Q: The target is the ATP-dependent Clp protease adapter protein ClpS: MPQNKKSQKSDSGMGVDLLDKEKSKNKIQKPSKYQVIYYNDDFTPMDLVTISLCHFFHHSVEKATKITLDIHEKEKGIAGGPYSKEIADTKTLKVVQFFRRAGFPLLAKAEKVE

The starting antibody Fv is: VH: QVQLKESGPGLVAPSQSLSITCTVSGFSLSRHTVNWVRQPPGKGLEWLGMIDPEGDTEYNSALKSRLSISKDNSKSQVFLKMNSLHTDDTARYYCARIQRASLGYWGQGTTLTVSS VL: DIQMTQSPASLSASVGETVTITCRASGNGGNFLAWYQQKQGKSPQLLVYYASRLQDGVPSRFSGSGSGTQYSLKINSLQPEDFGSYYCQHQDLYSSTFGGGTKLEIK

Structure prediction before any mutation:
């Protein structure tokens, strides 16, 4: 596969071993971790947001309510994480499917944790 | 204005297959979920299945082996297919669109009679 | 799948009376409960969504209540145009189930 917007594929030290030793402290990269973010909108009911947080991310009602309020007040909030990219993408897809099947436009994204 | 209209064969023999088309207007199938519901004469409503904006489907578990729902977004049409018909499948068949997680918009329905 | 038990199956009442129709779910689905009215020969019409919120254009004499496994539709001050059949519906991500229906007849 040609290289696109991808990170460099040269993260592991190959080539010159002596140079790799001096750079090895900075070249070892951990797999990226991701979190699922919900974004506020003017149409999706807060009760539905809370329900989805309990269902997909296994939060207590109390925590899901706090996250829901944060999304409303701060325009976005962390629904869950950290996860591998594959898990975060799968949860995001299921969340978006849940809201679209109910007729609501809520945006969710898997975003790198920094 | 949101509209849905069902069209189907009216009369079908047992063991044959049913195909009903729901033609929609006033909204996009790429953004909205459509459900199928039937009602036998003098009886209650029975949910058959649904197709979401992405084209994924869910079916009534008791009927799943005989049902297929598909759509053509560009033609604004949703299709219901049911195989191995028997007289108990005689009913009025509706398509309906989700609004607020409920069936807010309904077609007029079309009657199917399964008879020899 | 969640089963919905709706009662009564039929009900006769006079204009001006208050009636209540109930639905019981076999388990807590945690999603959506709706109520529909169907007049003879017509398509169903949404009355209540989210268990308790009225659809636009529905008279305020209708009200929905309940949560978990127990839900009710109440019609205050029954009018002649209210006769017909009523259905509850539970809906979640993977399935939907209607109650068996209630036929409301005006005496």
């Amino acid at each position: 596969m040609p290289q696109n917007k991808k990170s460099q594929k040269s993260d592991s030290g190959m080539g010159v071993d002596l140079l790799d030793k001096e750079k090895s402290k900075n070249k070892i990269q951990k797999p990226s971790k991701y979190q699922v973010i919900y974004y506020n909108d003017d149409f999706t009911p807060m009760d539905l947001v809370t329900i989805s947080l309990c269902h997909f991310f296994h939060h207590s009602v109390e925590k899901a309510t706090k996250i829901t309020l944060d999304i409303h007040e701060k325009e976005k909030g962390i629904a869950g994480g950290p996860y591998s990219k594959e898990i975060a993408d799968t949860k995001t897809l299921k969340v978006v499917q849940f809201f679209r099947r109910a007729g609501f436009p809520l945006l969710a994204k898997a975003e790198k944790v920094e | 204005q949101v509209q849905l209209k069902e069209s189907g064969p009216g009369l079908v023999a047992p063991s044959q297959s049913l195909s009903i088309t729901c033609t929609v207007s006033g909204f996009s199938l790429s953004r909205h979920t459509v459900n199928w519901v039937r009602q036998p004469p003098g009886k209650g409503l029975e949910w058959l299945g649904m197709i979401d904006p992405e084209g994924d489907t869910e079916y009534n578990s008791a009927l799943k082996s005989r049902l297929s729902i598909s759509k053509d977004n560009s033609k604004s049409q949703v299709f219901l297919k049911m195989n191995s018909l028997h007289t108990d499948d005689t009913a009025r068949y509706y398509c309906a669109r989700i609004q607020r997680a409920s069936l807010g918009y309904w077609g007029q329905g079309t009657t199917l009679t399964v008879s020899s | 799948d969640i089963q919905m038990t709706q009662s009564p199956a039929s009900l006769s009442a006079s204009v001006g009376e208050t009636v209540t129709i109930t639905c019981r779910a076999s388990g807590n689905g945690g999603n959506f409960l709706a109520w529909y009215q169907q007049k003879q020969g017509k398509s169903p019409q949404l009355l209540v969504y989210y268990a308790s919120r009225l659809q636009d254009g529905v008279p305020s004499r209708f009200s929905g209540s309940g949560s978990g496994t127990q839900y009710s539709l109440k019609i205050n001050s029954l009018q002649p145009e209210d006769f017909g059949s009523y259905y509850c519906q539970h809906q979640d991500l993977y399935s939907s189930t209607f109650g068996g229906g209630t036929k409301l007849e005006i005496k």

A: None of these binders has been made or tested, and all structures and binding effects are predictions.

Q: Numbering each chain sequentially, what happens to affinity with heavy isoleucine 98 to aspartate, heavy arginine 100 to phenylalanine and light tyrosine 50 to alanine?

A: The starting design has no reliable pose, so these CDR-H3 and CDR-L2 residues have no known partners. Predicted affinity falls. The variant has no reliable pose either, and the starting design remains the parent sequence.

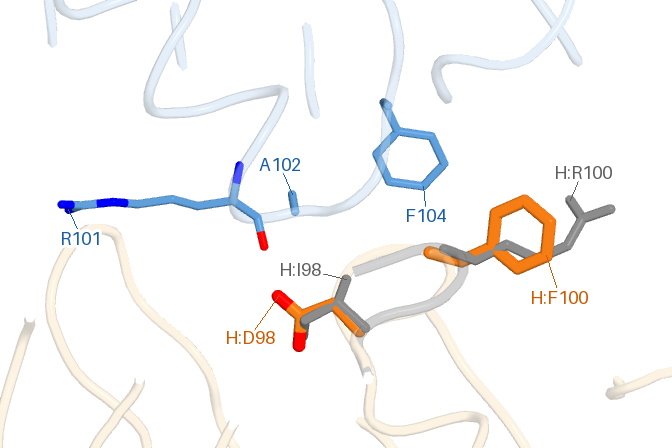
Heavy Phe100 and Asp98 near target Arg101, Ala102 and Phe104, with the old binder overlaid on the new pose (old side chains gray, new orange, target blue). Dashes in these pictures mark polar contacts in a single prediction; the discussion ignores those that don't recur across predictions.

Q: Any benefit from heavy aspartate 52 to serine, isoleucine 98 to aspartate and alanine 101 to glutamate?

A: None is predicted. The set is a liability. It puts two acids into CDR-H3, but without a pose the cause is unclear.

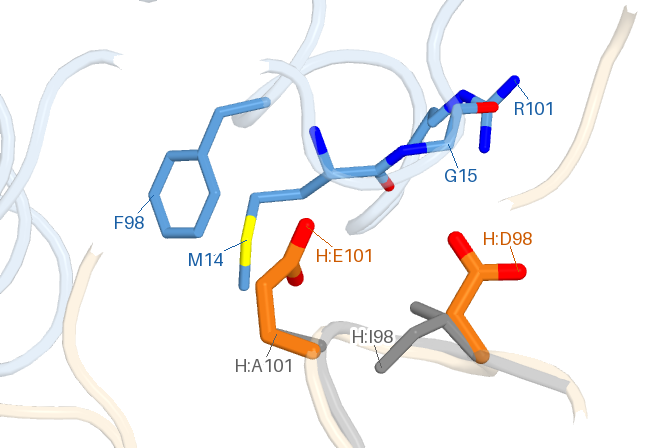
Heavy Asp98 and Glu101 near target Met14, Gly15, Phe98 and Arg101, old binder overlaid.

Q: What's the likely effect of heavy methionine 50 to lysine, with heavy aspartate 52, glutamate 58 and isoleucine 98 each to glutamine?

A: Likely a loss in binding. CDR-H2 trades two negative charges for a positive one, and the pose stays uncertain.

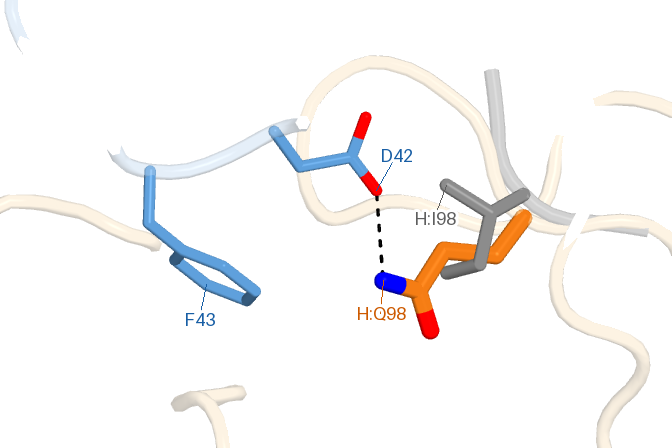
Heavy Gln98 near target Asp42 and Phe43, old binder overlaid.

Q: With heavy arginine 31 to threonine, glutamate 54 to tyrosine, aspartate 56 to glutamine and glutamate 58 to tryptophan, does the variant bind more tightly than the parent sequence?

A: No, less tightly, as modelled. Stripping four charges from CDR-H1 and CDR-H2 and adding aromatic rings yields no dependable interface.

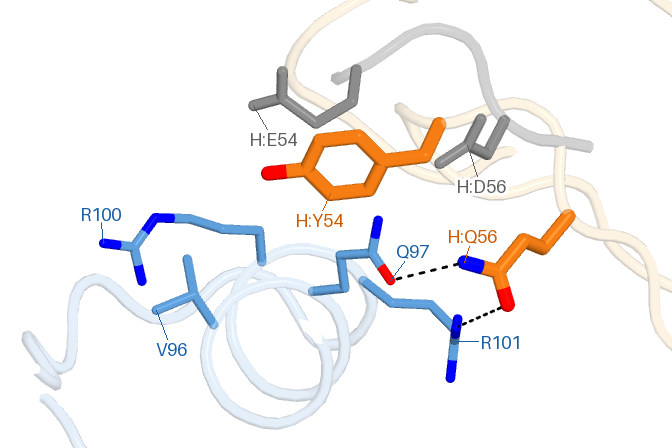
Heavy Tyr54 and Gln56 near target Val96, Gln97, Arg100 and Arg101.

Q: What happens to affinity with heavy aspartate 56 to tryptophan alone?

A: Computed affinity falls. A large ring replaces a small CDR-H2 acid, with no trustworthy contacts to explain the drop.

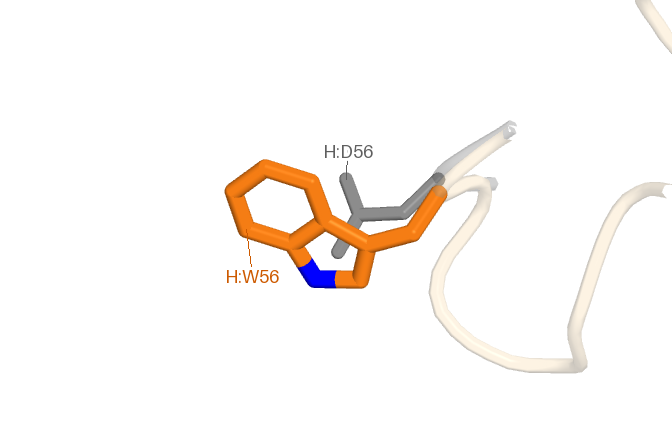
Heavy Trp56, old binder overlaid, with no target residue close enough to draw.

Q: Any benefit from heavy aspartate 52 to asparagine?

A: No, it's a predicted liability. Asparagine keeps the shape and drops the charge, so the charge may matter, though the pose is unresolved.

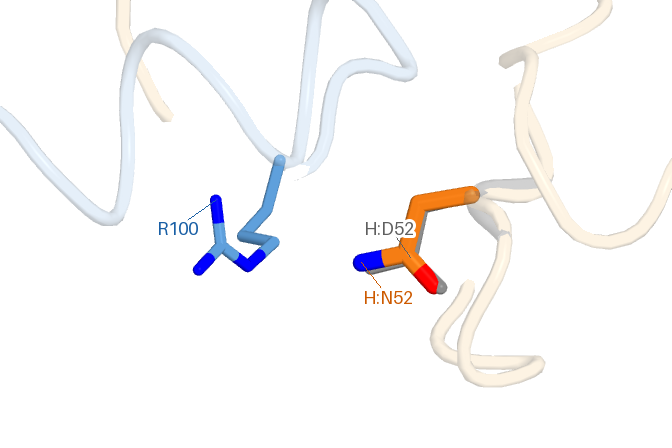
Heavy Asn52 near target Arg100, old binder overlaid.

Q: What's the likely effect of heavy isoleucine 98 to leucine?

A: Likely a loss in binding. Only the side chain's branching changes, and no settled pose shows why that matters.

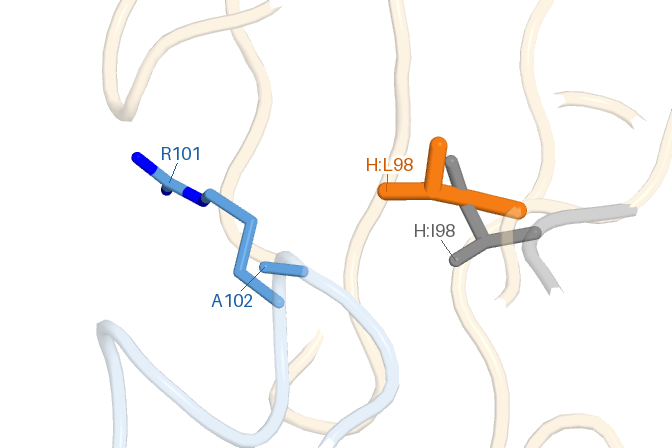
Heavy Leu98 near target Arg101 and Ala102, old binder overlaid.

Q: Is binding tighter with heavy glutamate 58 to arginine, isoleucine 98 to aspartate and alanine 101 to proline, plus light leucine 93 to tryptophan?

A: No, it is predicted to be weaker. Three loops change together without a convincing pose, so no single substitution can be blamed.

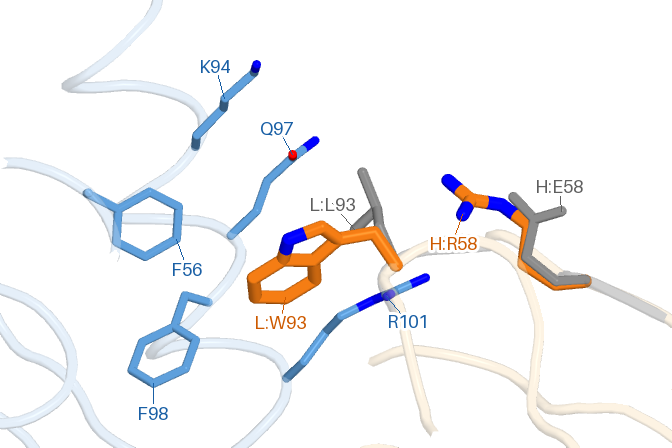
Light Trp93 and heavy Arg58 near target Phe56, Lys94, Gln97, Phe98 and Arg101, old binder overlaid.

Q: What happens to affinity with heavy arginine 31 to tyrosine, heavy aspartate 52 to glycine and light leucine 93 to phenylalanine?

A: The old residues have no assignable contacts. Predicted affinity rises sharply, and this becomes the parent sequence. A pose emerges in which light Phe93, in CDR-L3, rests against target Phe98 and Ala102 and forms a backbone hydrogen bond to target Arg101. Heavy Tyr31 and Gly52 make no lasting contact. The ring plausibly anchors the binder on a hydrophobic helical patch, although this trial doesn't isolate it.

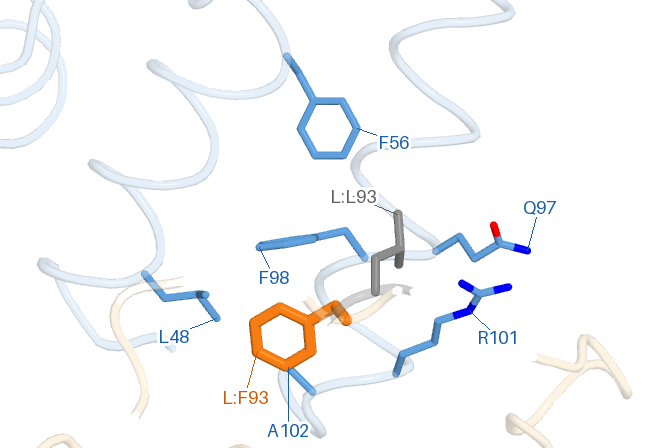
Light Phe93 among target Leu48, Phe56, Gln97, Phe98, Arg101 and Ala102.

Q: Any benefit from light phenylalanine 93 to tryptophan, at that contact with target Phe98, Arg101 and Ala102?

A: None. It's a modelled liability, so phenylalanine stays. Tryptophan keeps the same partners and hydrogen bond, so contacts don't explain the loss. The larger ring may fit less comfortably.

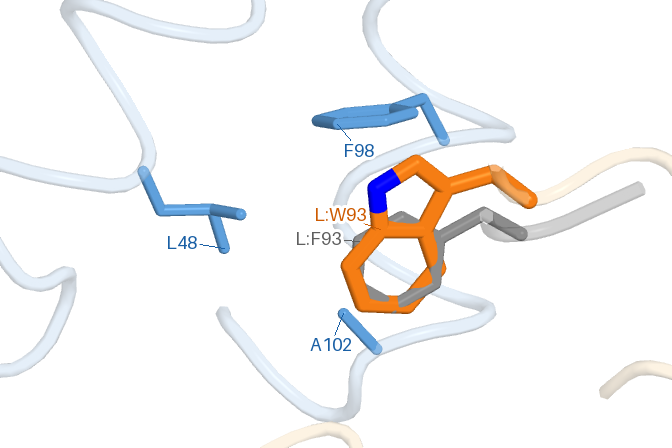
Light Trp93 beside target Leu48, Phe98 and Ala102.

Q: What's the likely effect of heavy aspartate 56 to glutamate, glutamate 58 to tyrosine and arginine 100 to isoleucine, plus light tyrosine 50 to aspartate?

A: Heavy Asp56 and Glu58 both form salt bridges with target Arg101, and heavy Asp56 also hydrogen-bonds to target Gln97. Light Tyr50 lies against target Pro45, while heavy Arg100 has no regular partner. A large loss in binding is likely, and the set is dropped. The pose becomes unreliable, perhaps because the salt bridges are disturbed and an acid replaces a packing ring near target Asp47.

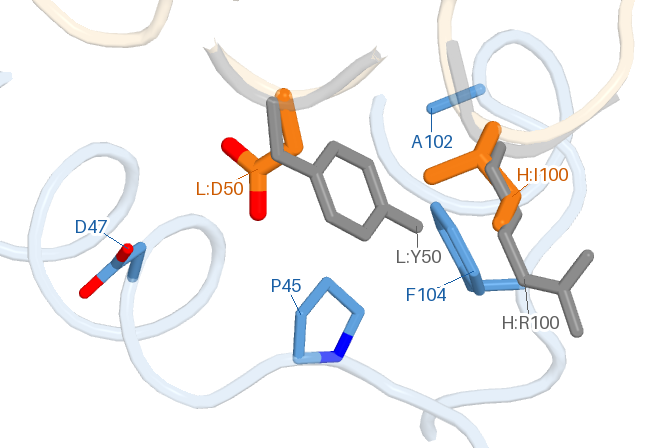
Light Asp50 and heavy Ile100 near target Pro45, Asp47, Ala102 and Phe104, overlaid on the earlier pose.

Q: Is binding tighter with heavy isoleucine 98 to leucine, heavy alanine 101 to serine, light aspartate 92 to asparagine and light phenylalanine 93 to proline?

A: Heavy Ile98 sits against target Ala102, which heavy Ala101 grazes. Light Asp92 brushes target Phe98, where light Phe93 packs. The variant is predicted to bind far less tightly and is discarded. No reliable pose survives. Proline lacks both the aromatic ring and a backbone NH, making it a reasonable suspect among the four.

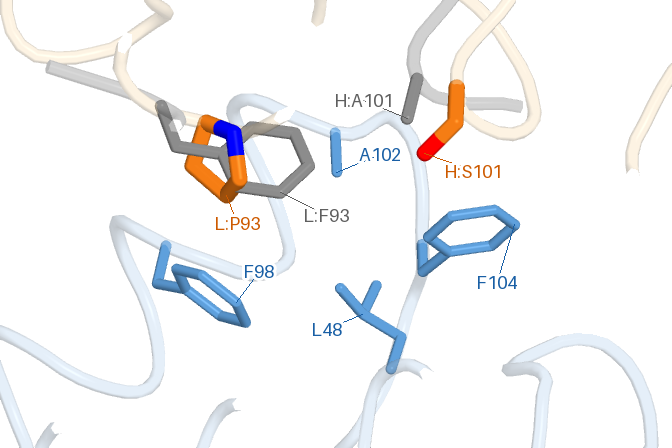
Light Pro93 and heavy Ser101 near target Leu48, Phe98, Ala102 and Phe104.

Q: What happens to affinity with heavy glycine 52 to aspartate, heavy arginine 100 to serine, light asparagine 31 to valine and light phenylalanine 32 to leucine?

A: Neither heavy residue has a steady contact. In CDR-L1, light Asn31 touches target Ile51, and light Phe32 touches target Leu48 and Ile51. Predicted affinity rises, giving a new parent sequence.

The restored heavy Asp52 forms a salt bridge with target Arg101 as heavy Asp56 loses its own, and heavy Ser100 skims target Ala102. Light Val31 and Leu32 both meet target Ile51, with the leucine also reaching target Phe98. Light Tyr50 now packs against target Asp47, Leu48 and Ile51. Aliphatic side chains may suit this hydrophobic surface, but the four substitutions share the credit.

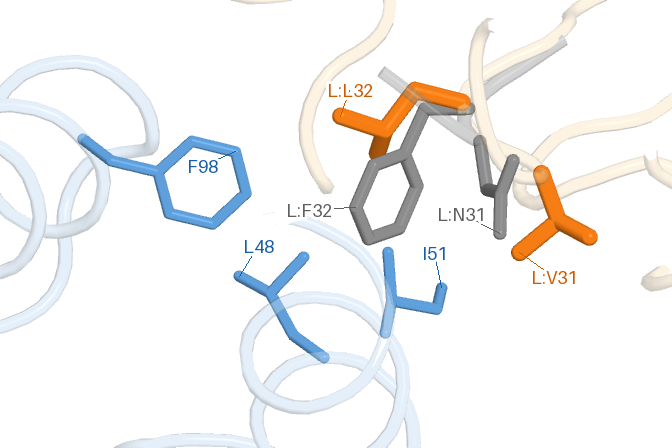
Light Leu32 and Val31 near target Leu48, Ile51 and Phe98, old binder overlaid.

Q: Any benefit from light tyrosine 50 to phenylalanine, beside target Asp47, Leu48 and Ile51?

A: Yes, a predicted benefit, and it is carried forward. The ring keeps target Asp47 and Leu48 and exchanges Ile51 for Pro45. Heavy Ala101 gains packing and a backbone-to-backbone hydrogen bond with target Ala102, while light Tyr94 loses a hydrogen bond to the backbone of target Lys94. Removing the hydroxyl may let the ring settle better against nonpolar atoms.

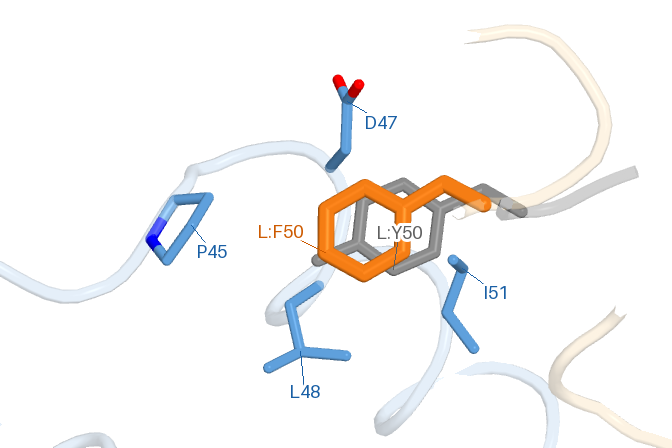
Light Phe50 beside target Pro45, Asp47, Leu48 and Ile51.

Q: What's the likely effect of heavy serine 100 to threonine, heavy alanine 101 to isoleucine, light phenylalanine 50 to isoleucine and light phenylalanine 93 to leucine?

A: Heavy Ser100 grazes target Ala102 and Phe104, and heavy Ala101 bonds to the Ala102 backbone. Light Phe50 covers target Pro45, Asp47 and Leu48, and light Phe93 covers target Phe98, Arg101 and Ala102. Binding likely weakens, so the parent sequence stands.

Light Ile50 touches only target Ile51. Light Leu93 keeps its hydrogen bond but packs only against target Phe98. Heavy Ile101 also moves to that phenylalanine and loses its backbone bond, while heavy Thr100 makes just glancing contacts. The lost ring coverage and hydrogen bond could both contribute.

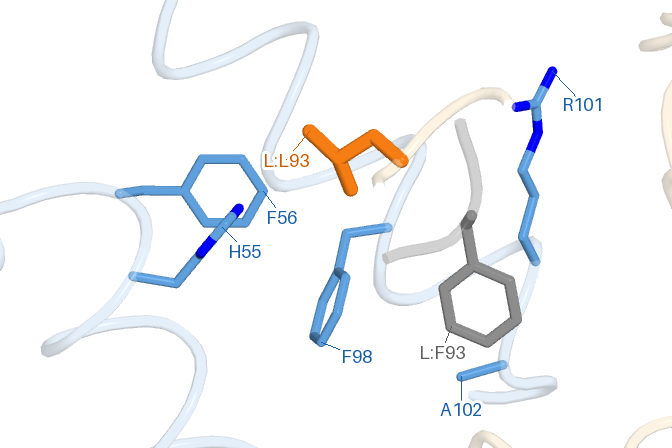
Light Leu93 near target His55, Phe56, Phe98, Arg101 and Ala102.

Q: Is binding tighter with heavy serine 100 to arginine, light leucine 32 to phenylalanine and light serine 96 to glycine?

A: Heavy Ser100 is at the edge of target Ala102 and Phe104, light Leu32 contacts target Ile51 and Phe98, and light Ser96 has no stable partner. Modelled binding is less tight, and the set is not kept. Heavy Arg100 leans on target Phe104, light Phe32 adds target Leu48, and light Gly96 stays out of contact. The added contacts don't explain the decline, though glycine might loosen CDR-L3.

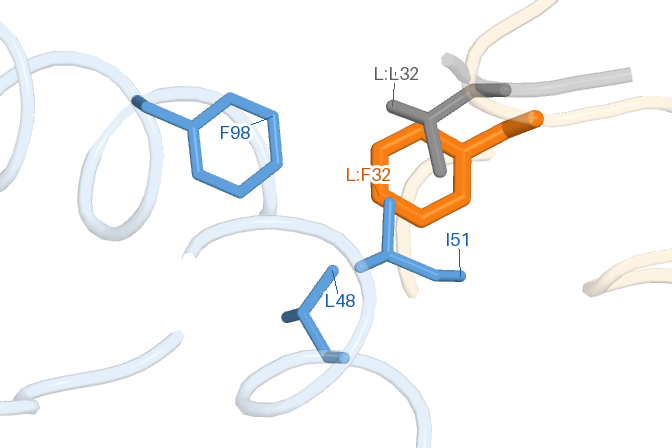
Light Phe32 near target Leu48, Ile51 and Phe98.

Q: Which design is best overall?

A: The one from trial 14, predicted to bind far better than the start, with moderate confidence in its interface. It carries heavy Tyr31 and Ser100 and light Val31, Leu32, Phe50 and Phe93: VH: QVQLKESGPGLVAPSQSLSITCTVSGFSLSYHTVNWVRQPPGKGLEWLGMIDPEGDTEYNSALKSRLSISKDNSKSQVFLKMNSLHTDDTARYYCARIQSASLGYWGQGTTLTVSS VL: DIQMTQSPASLSASVGETVTITCRASGNGGVLLAWYQQKQGKSPQLLVYFASRLQDGVPSRFSGSGSGTQYSLKINSLQPEDFGSYYCQHQDFYSSTFGGGTKLEIK

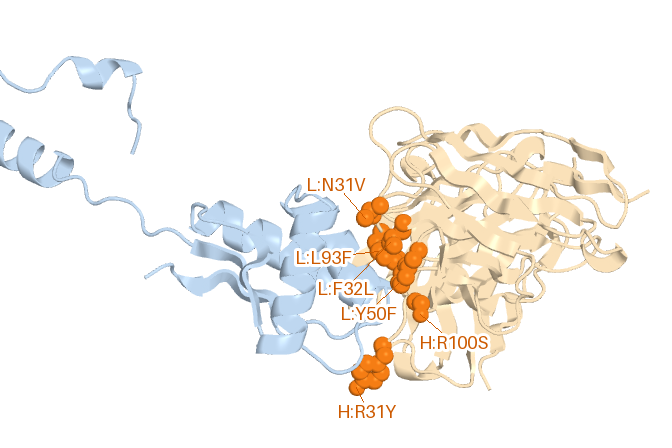
The final complex, target pale blue and binder pale orange, with side chains that differ from the start as orange spheres.

Q: What does this target want from a binder?

A: The predictions favor hydrophobic packing alongside charge pairing. Light Phe93 covers target Phe98, Arg101 and Ala102, and light Phe50 covers target Pro45, Asp47 and Leu48. Aliphatic light Val31 and Leu32 meet target His55, Ile51 and Phe98. Heavy Ile98 and a small heavy Ala101 close in on target Ala102, the alanine adding a backbone hydrogen bond.

Acids suit the target's arginines: heavy Asp52 and Glu58 pair with Arg101, and heavy Glu54 with Arg100. Heavy Thr33 and Met50 also flank target Arg101, light Arg53 pairs with target Asp47, and light Tyr94 hydrogen-bonds to target Gln97.

The clearest things to avoid are tryptophan at light 93 and tyrosine in place of light Phe50. Replacing either ring with a nonaromatic side chain also looks unfavorable, though that evidence comes only from combined substitutions.